Target, peptidoglycan-associated lipoprotein from Gammaproteobacteria: MLTLTSCVANPSYKVTVEGHADERGTPEYNISLGERRANAVKMYLQGKGVSADQISIVSYGKEKPAVLGHDEAAYAKNRRAVLVY

Starting nanobody, numbered sequentially along the chain: QVQLQESGGGLVQAGGSLRLSCAASGRTDSILSVGWFRKAPGKEREFVAAINLVTDRTYYADSVKGRFAFSRDNAKNTVYLQMNSLKPEDTAVYYCVAANAVFDEPGYEDMYNYWGQGTQVTVSS

A model of the two together, with the target as the first chain:
């Protein structure tokens, strides 16, 4: 089992949680929504033993879509929280 | 940095059961979502099931609801798909998938960063 490479086992590892929204709604609402998504993931990681100082969160709102498009499939892919190393 | 290994596939008679396993290794704390897709001959690859590890919510395709069930063993970094009441139309290669992200509707294959090699399930009529 290779679990020793996780952030819990390696205090010097850092991770960023990016929060994202689809294009619908105001910029302020979308930033706030992204923040809530990212914070939920941060809390989950802390519950698994990752230290708060290893975790950064950022919300991009609608500004960094995973896919371009205006249909429900695109919106579903853009409504996300993502780990970045 | 995440590797997925499926096992548990095989040949079974209609009405039977199989349990698929997916063992994860590498940076497994980066996994926030796990799921299963399947590819049958002559059909497009389709969503079977997923779990959001942040919320523990599970999702199933309509064709498998009530017959397939997720479970997991966090100590072994392994998820299982219990497949009951199998039908010939369940015959497919089953792929374990994982993502470093969570989604509200996790049924699209391009949401998943990591794919296993697949395990064949064959249900004889």
């Amino acid at each position: 089992m290779l679990t020793l490479t996780s952030c819990v086992a390696n205090p010097s590892y850092k991770v960023t949680v990016e929060g994202h929204a689809d294009e619908r709604g105001t910029p302020e609402y979308n930033i706030s929504l992204g923040e809530r998504r990212a914070n939920a993931v941060k809390m989950y990681l802390q519950g698994k033993g990752v230290s708060a100082d290893q975790i950064s969160i950022v919300s991009y709102g609608k500004e960094k879509p995973a896919v371009l498009g205006h249909d429900e499939a695109a919106y579903a892919k853009n409504r996300r929280a993502v780990l970045v190393y | 940095q995440v590797q997925l290994q499926e096992s548990g596939g095989g040949l079974v008679q209609a009405g039977g059961s199989l349990r698929l396993s997916c063992a994860a290794s590498g940076r497994t704390d980066s996994i926030l979502s796990v799921g299963w897709f399947r590819k049958a001959p002559g059909k497009e690859r389709e969503f079977v099931a997923a779990i959001n590890l942040v919320t523990d919510r599970t999702y199933y395709a309509d064709s498998v609801k009530g017959r397939f069930a997720f479970s997991r063993d966090n100590a072994k970094n392994t998820v299982y798909l219990q497949m009951n009441s199998l039908k010939p139309e369940d015959t497919a290669v089953y792929y374990c998938v994982a993502a470093n992200a969570v989604f509200d509707e996790p049924g699209y294959e391009d949401m998943y960063n990591y794919w296993g090699q697949g395990t064949q399930v064959t249900v004889s009529s």

All structures and binding outcomes described here were computed, and none was measured experimentally.

## Trial 1: N100A

Binder N100, in CDR3, hydrogen-bonded to the backbone of target strand residue L83 through both its main chain and its side chain. The predictions suggested that N100A left affinity about where it was. Alanine kept only the main-chain bond, so the side-chain amide probably contributed little. The starting design remained the running best.

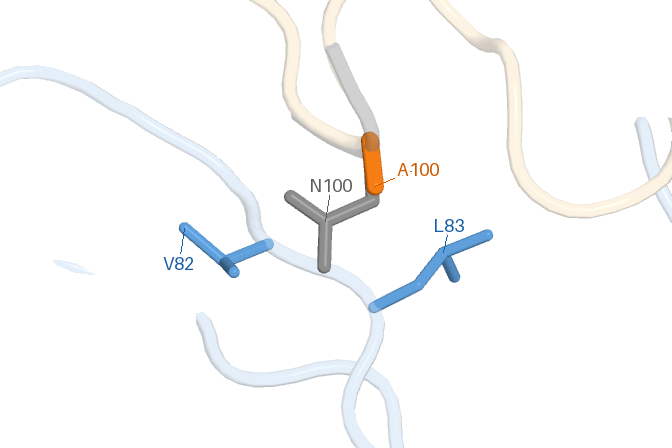
N100A beside target V82 and L83, with the old side chain in gray, the new one in orange and target residues in blue. Each close-up shows one of several predicted models, with close polar atoms joined by dashes; the text counts only contacts that most of the models share.

## Trial 2: V102M

Binder V102, in CDR3, rested against target A81 and shared a main-chain hydrogen bond with it. Predicted affinity improved after V102M, and the mutation was carried forward. Methionine preserved both interactions and also reached R37 and V41 on a neighbouring target helix. Its longer, flexible side chain probably covered nonpolar surface beyond the reach of valine.

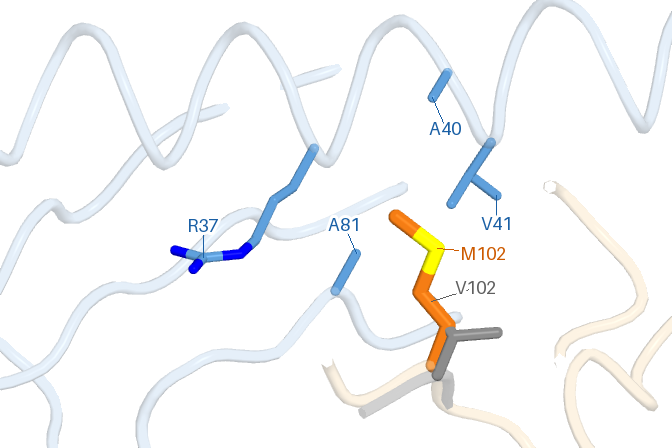
V102M with target R37, A40, V41 and A81.

## Trial 3: F103L

The ring of binder F103, in CDR3, lay against target K77 and R80. Once F103L was made, the binder was predicted to grip the target far more loosely than the running best did. Leucine only grazed target R79 and R80, although binder E105 gained contact with target A76. A flat aromatic ring can stack against the long side chains of lysine and arginine and attract their positive charges, which leucine presumably could not match. F103 was retained.

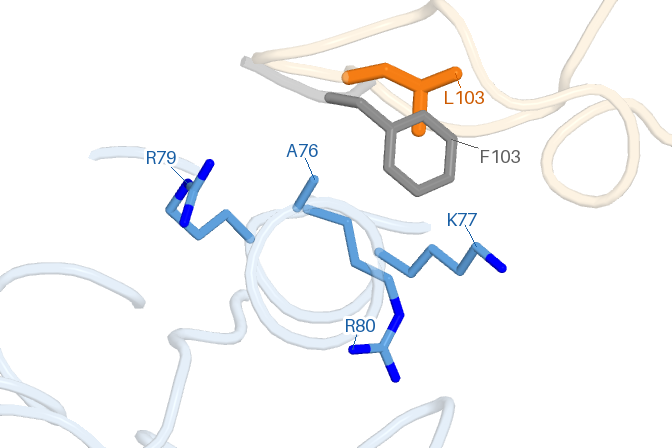
F103L with target A76, K77, R79 and R80.

## Trial 4: E105D

Binder E105, in CDR3, formed a salt bridge with target R79 but also sat near the like charge of target E72. Bearing E105D, the binder was predicted to bind with essentially unchanged strength. Aspartate stayed near E72 and traded the bridge for contact with target A76, while binder R27 left target Y85. The bridge may have been worth little with a repelling charge so close. The mutation was not adopted.

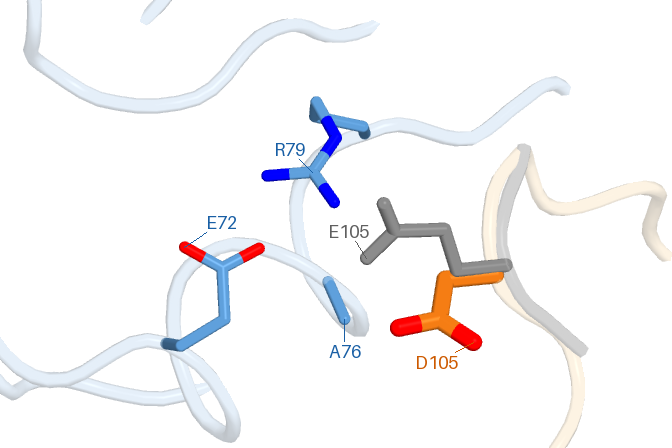
E105D with target E72, A76 and R79.

## Trial 5: D29T

Binder D29, in CDR1, touched target S6 and hydrogen-bonded to the backbone of target C7. Against the running best, D29T was predicted to tie on binding. Threonine made a main-chain bond with target T3, lay against T5 and S6, and hydrogen-bonded to S6. One set of polar contacts with the target's N-terminal segment seemed to substitute for another, and D29 stayed.

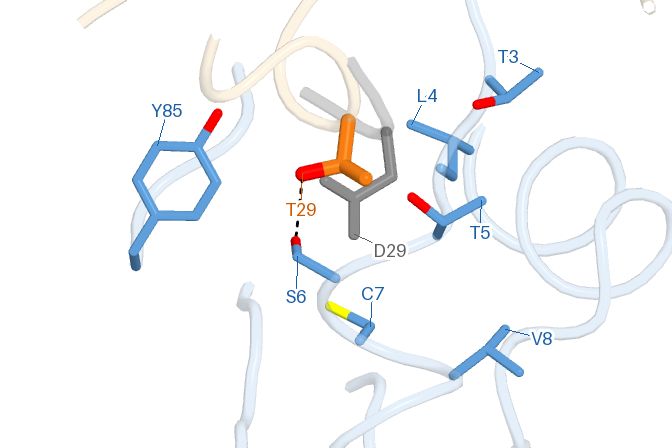
D29T with target T3 through V8 and Y85.

## Trial 6: D104E

Binder D104, in CDR3, formed a salt bridge with target R37. In the predictions, D104E appeared to leave affinity much as it was. Glutamate preserved the bridge and added some packing against R37. Either acid could evidently reach the arginine, and the extra contact may have been offset by the cost of ordering a longer side chain. D104 was kept.

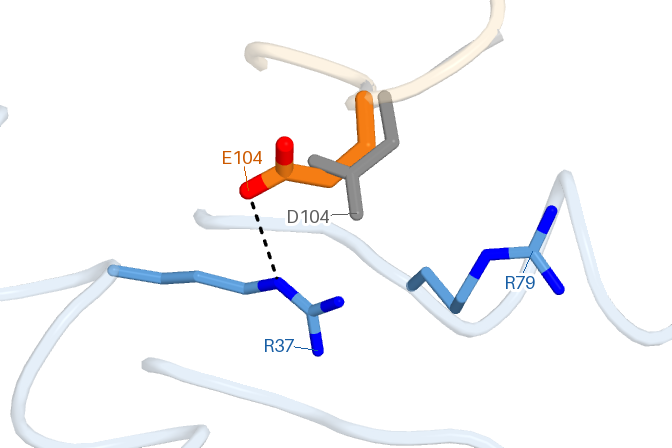
D104E with target R37 and R79.

## Trial 7: D110G

Binder D110, in CDR3, lay against target helix residue K77 and formed a salt bridge with it. Computed affinity was reduced after D110G. Glycine, lacking a side chain, was left with only marginal contact with the lysine. Loss of the charge pair was the likeliest cause, perhaps compounded by a more flexible loop. The mutation was discarded.

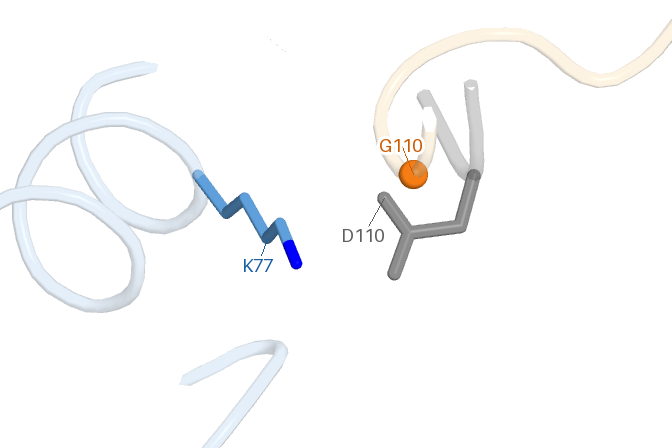
D110G with target K77.

## Trial 8: L53W

Binder L53, in CDR2, rested against target helix residue Y44. With L53W in place, the binder was expected to hold the target more loosely than the running best. Tryptophan scarcely reached Y44, suggesting that its bulky double ring did not fit where leucine had. New CDR1 contacts, from binder R27 to target T3 and from binder D29 to the backbone of target L4 and T5, apparently did not compensate. L53 remained.

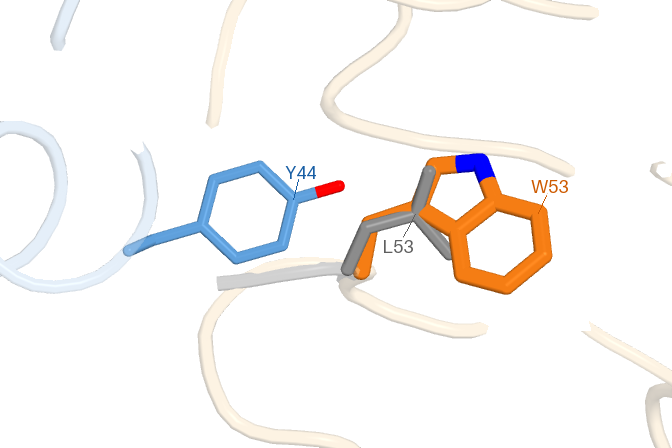
L53W with target Y44.

## Trial 9: L32F+V54Y+A101P

Binder L32, in CDR1, contacted target V41, Y44 and L83. Binder V54, in CDR2, sat against target A40, V41 and Y44, and binder A101, in CDR3, touched target V82. Carrying L32F+V54Y+A101P, the binder was predicted to bind much less strongly, and the set was rejected.

The binder shifted on the target. F32 retained only target L83, while Y54 left A40 and V41, packed against Y44, L45 and L83, and made hydrogen bonds with T3 and Y44. P101 moved to target R80. Binder N100 lost its main-chain bond with target L83, and binder D104 gained one with target R79. Crowding by the larger rings or backbone restriction by proline could have displaced the binder, but no single mutation could be blamed.

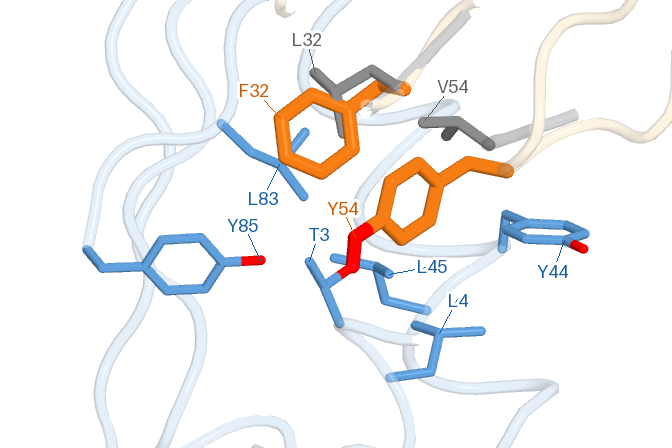
V54Y and L32F with target T3, L4, Y44, L45, L83 and Y85, the old binder overlaid on the new pose.

## Trial 10: V54L

Binder V54 occupied the helical surface formed by target A40, V41 and Y44. Compared with the running best, V54L was predicted to lose on binding. Leucine kept only Y44, and binder M102 no longer packed against target V41 and A81. The site seemed to suit a compact side chain, with even a modest enlargement disturbing adjacent contacts. V54 was retained.

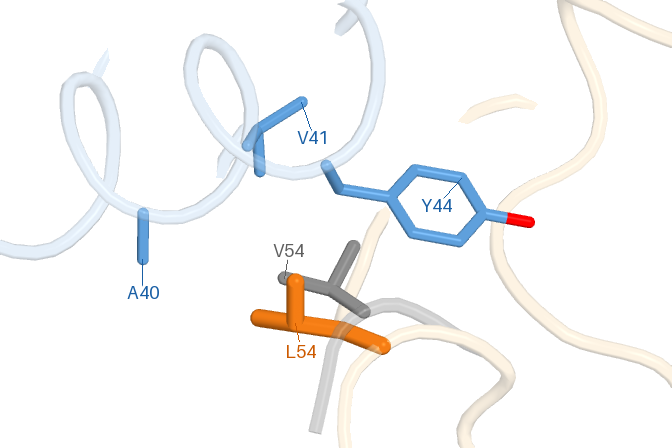
V54L with target A40, V41 and Y44.

## Trial 11: D29L

Binder D29 still contacted target S6 and the backbone of target C7. It seemed from the modelling that D29L left affinity roughly unchanged. Leucine lay against target L4 and K48 instead, and binder S30 gained a hydrogen bond to target Y85. Together with the threonine result, this suggested a tolerant position at which polar and nonpolar contacts were interchangeable. The running best stood.

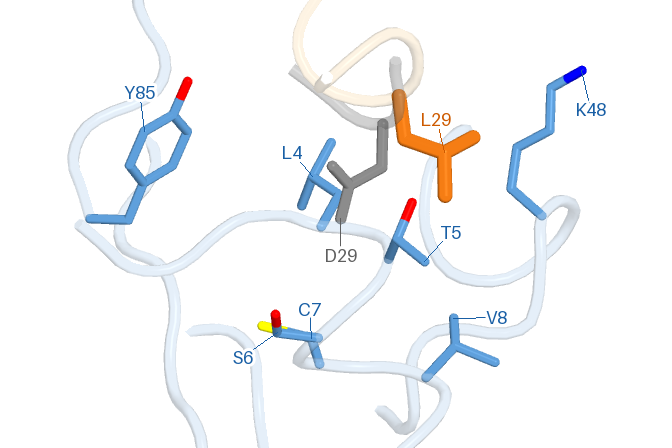
D29L with target L4 through V8, K48 and Y85.

## Trial 12: R27H+N100D+D104S

Binder R27, in CDR1, touched target Y85, binder N100 hydrogen-bonded to the backbone of target L83, and binder D104 paired with target R37. Predicted affinity fell after R27H+N100D+D104S, and the set was not adopted.

H27 moved to target M1 and T3, and D100 lost its hydrogen bonds and only skimmed target A81, V82 and L83. S104 gave up the salt bridge for hydrogen bonds with target R79. Losing that charge pair, or placing an acid beside a nonpolar strand, might have been responsible, but the effects could not be separated.

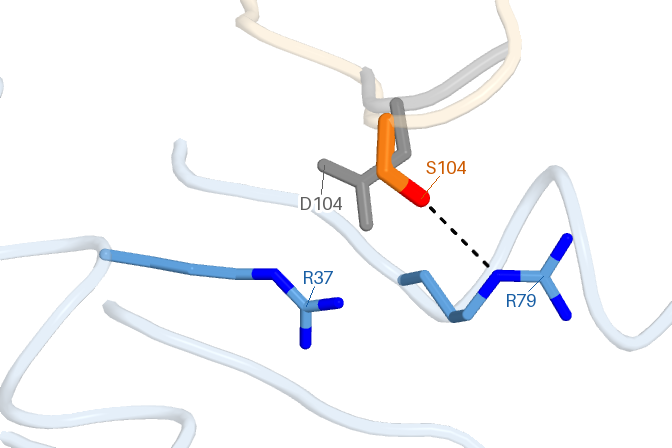
D104S with target R37 and R79.

## Trial 13: L32F

Binder L32 sat where target helix residues V41 and Y44 met strand residue L83. Once L32F was made on its own, the binder was predicted to grip more tightly, and it became the running best.

Phenylalanine kept those partners and added target L45, probably filling the hydrophobic patch more completely. Binder D29 gained hydrogen bonds to target T5, and binder D104 packed against target R37. These gains apparently outweighed the loss of binder R27's contact with target Y85, A101's contact with target V82 and N100's main-chain bond with target L83. The loss in trial 9 therefore probably arose from V54Y, A101P or the combination.

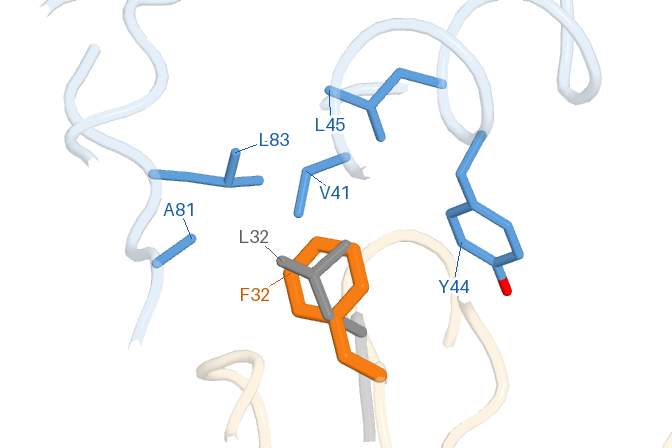
L32F with target V41, Y44, L45, A81 and L83.

## Trial 14: S30K

Binder S30, in CDR1, made only glancing contact with target L4, L83 and Y85. Bearing S30K, the binder was computed to bind less strongly. Lysine settled against Y85, but binder D29 lost its hydrogen bonds to target T5, and binder F32 lost target L45. Accommodating the long, charged side chain may have pulled CDR1 away from more useful contacts. S30 was kept.

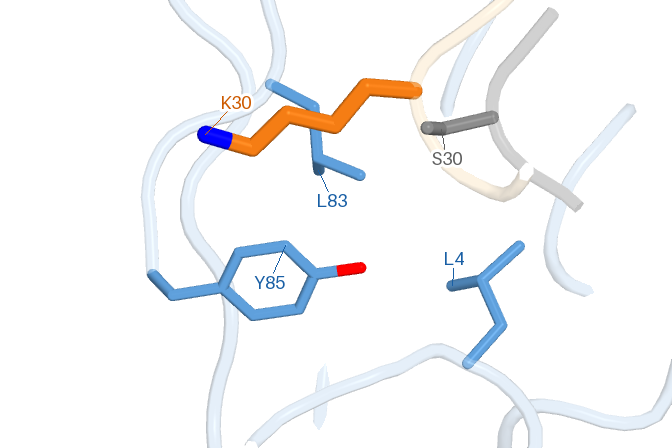
S30K with target L4, L83 and Y85.

## Trial 15: D29R+L53Y+E105D

Binder D29 now touched target L4 and hydrogen-bonded to L4 and T5. Binder L53 rested on target Y44, and binder E105 bridged to target R79 while lying near target E72. Against the running best, D29R+L53Y+E105D was predicted to win on binding, and all three mutations were carried forward.

R29 extended along target L4, V8 and K48 and hydrogen-bonded to the K48 backbone. Y53 maintained the contact with Y44 that tryptophan had largely lost. D105 kept the R79 bridge and was no longer close to E72. Broader packing and reduced repulsion were both plausible causes, but none of the mutations could be credited individually, and E105D alone had tied in an earlier background.

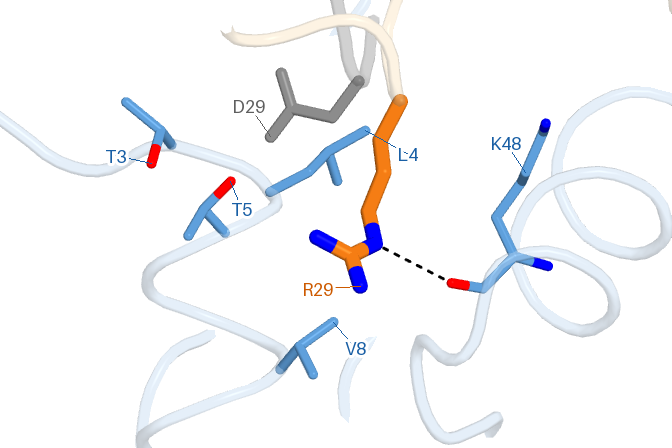
D29R with target T3, L4, T5, V8 and K48.

## Trial 16: M102D

Binder M102 packed against target R37, V41 and A81 and shared a main-chain bond with A81. The predictions indicated that M102D left affinity far lower. Aspartate kept that bond and the V41 contact but formed no salt bridge with R37. The bridge to target R79 also passed from binder D105 to D104. Burying a short, charged group on this largely nonpolar surface was probably costly, consistent with the earlier preference for methionine over valine. M102 was retained.

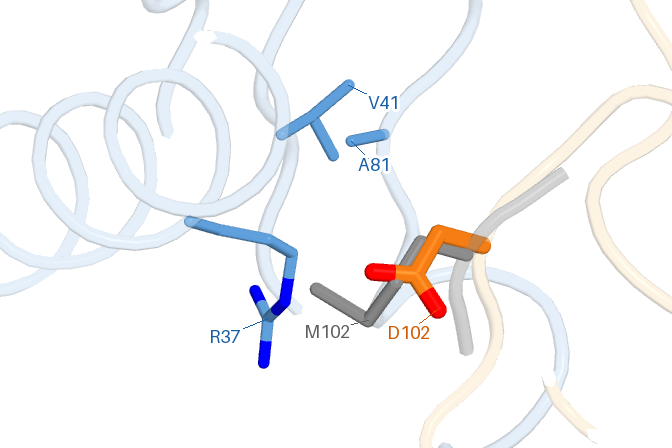
M102D with target R37, V41 and A81.

## Trial 17: Y108Q

Binder Y108, in CDR3, lay across target helix residues A73, A76 and K77. Modelled affinity was about the same after Y108Q. Glutamine lost A76 but still touched A73 and K77, and it added a hydrogen bond to the A73 backbone. That bond may have offset the reduced packing, suggesting that a ring was dispensable here. The running best was unchanged.

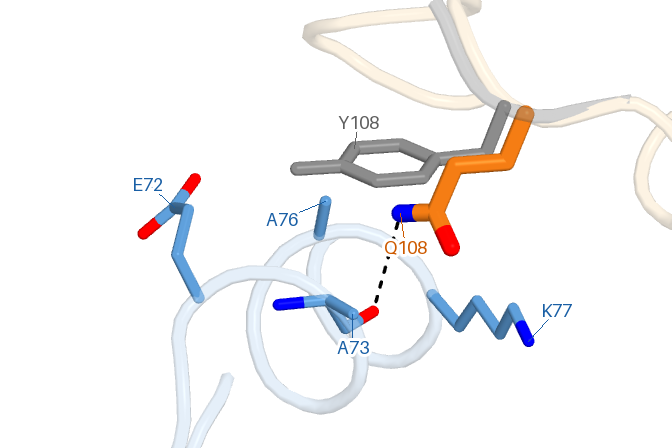
Y108Q with target E72, A73, A76 and K77.

## The final design

The best design overall came from trial 15 and carried D29R+L32F+L53Y+V102M+E105D. It was predicted to bind far more strongly than the starting nanobody, with a confidently modelled interface.

Final sequence: QVQLQESGGGLVQAGGSLRLSCAASGRTRSIFSVGWFRKAPGKEREFVAAINYVTDRTYYADSVKGRFAFSRDNAKNTVYLQMNSLKPEDTAVYYCVAANAMFDDPGYEDMYNYWGQGTQVTVSS

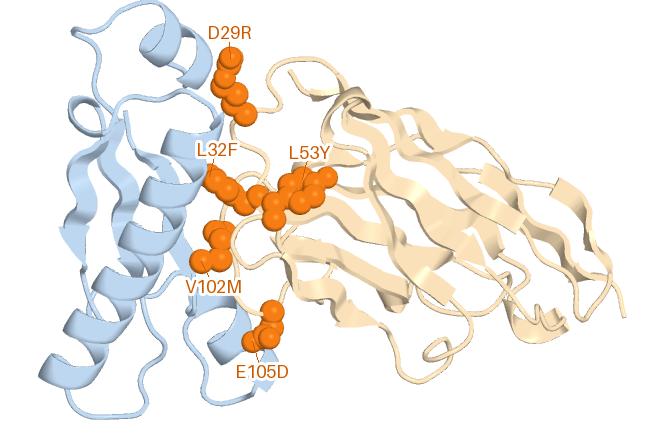
The whole final complex, with the target in pale blue, the binder in pale orange and the side chains that differ from the start as orange spheres.

## What the predictions favored

The predictions favored close hydrophobic coverage of target A40, V41, Y44, L45, A81 and L83. This came from phenylalanine at binder position 32, compact valine at 54, and methionine at 102, whose main chain also paired with target A81. Leucine or tyrosine at binder position 53 maintained contact with target Y44.

The target's basic residues were best met by an aromatic ring at binder position 103, against K77 and R80, and by an acid at 110, paired with K77. Binder acids at 104 and 105 faced target R37 and R79, and either aspartate or glutamate served at each. Binder positions 29, 100 and 108 tolerated some substitution, and arginine at 29 was tested only within a favorable combination.

The predictions disfavored a charge at binder position 102, leucine in place of the ring at 103, and removal of the acidic side chain at 110. They also argued against added bulk that disturbed existing packing, as with lysine at 30, tryptophan at 53 and leucine at 54.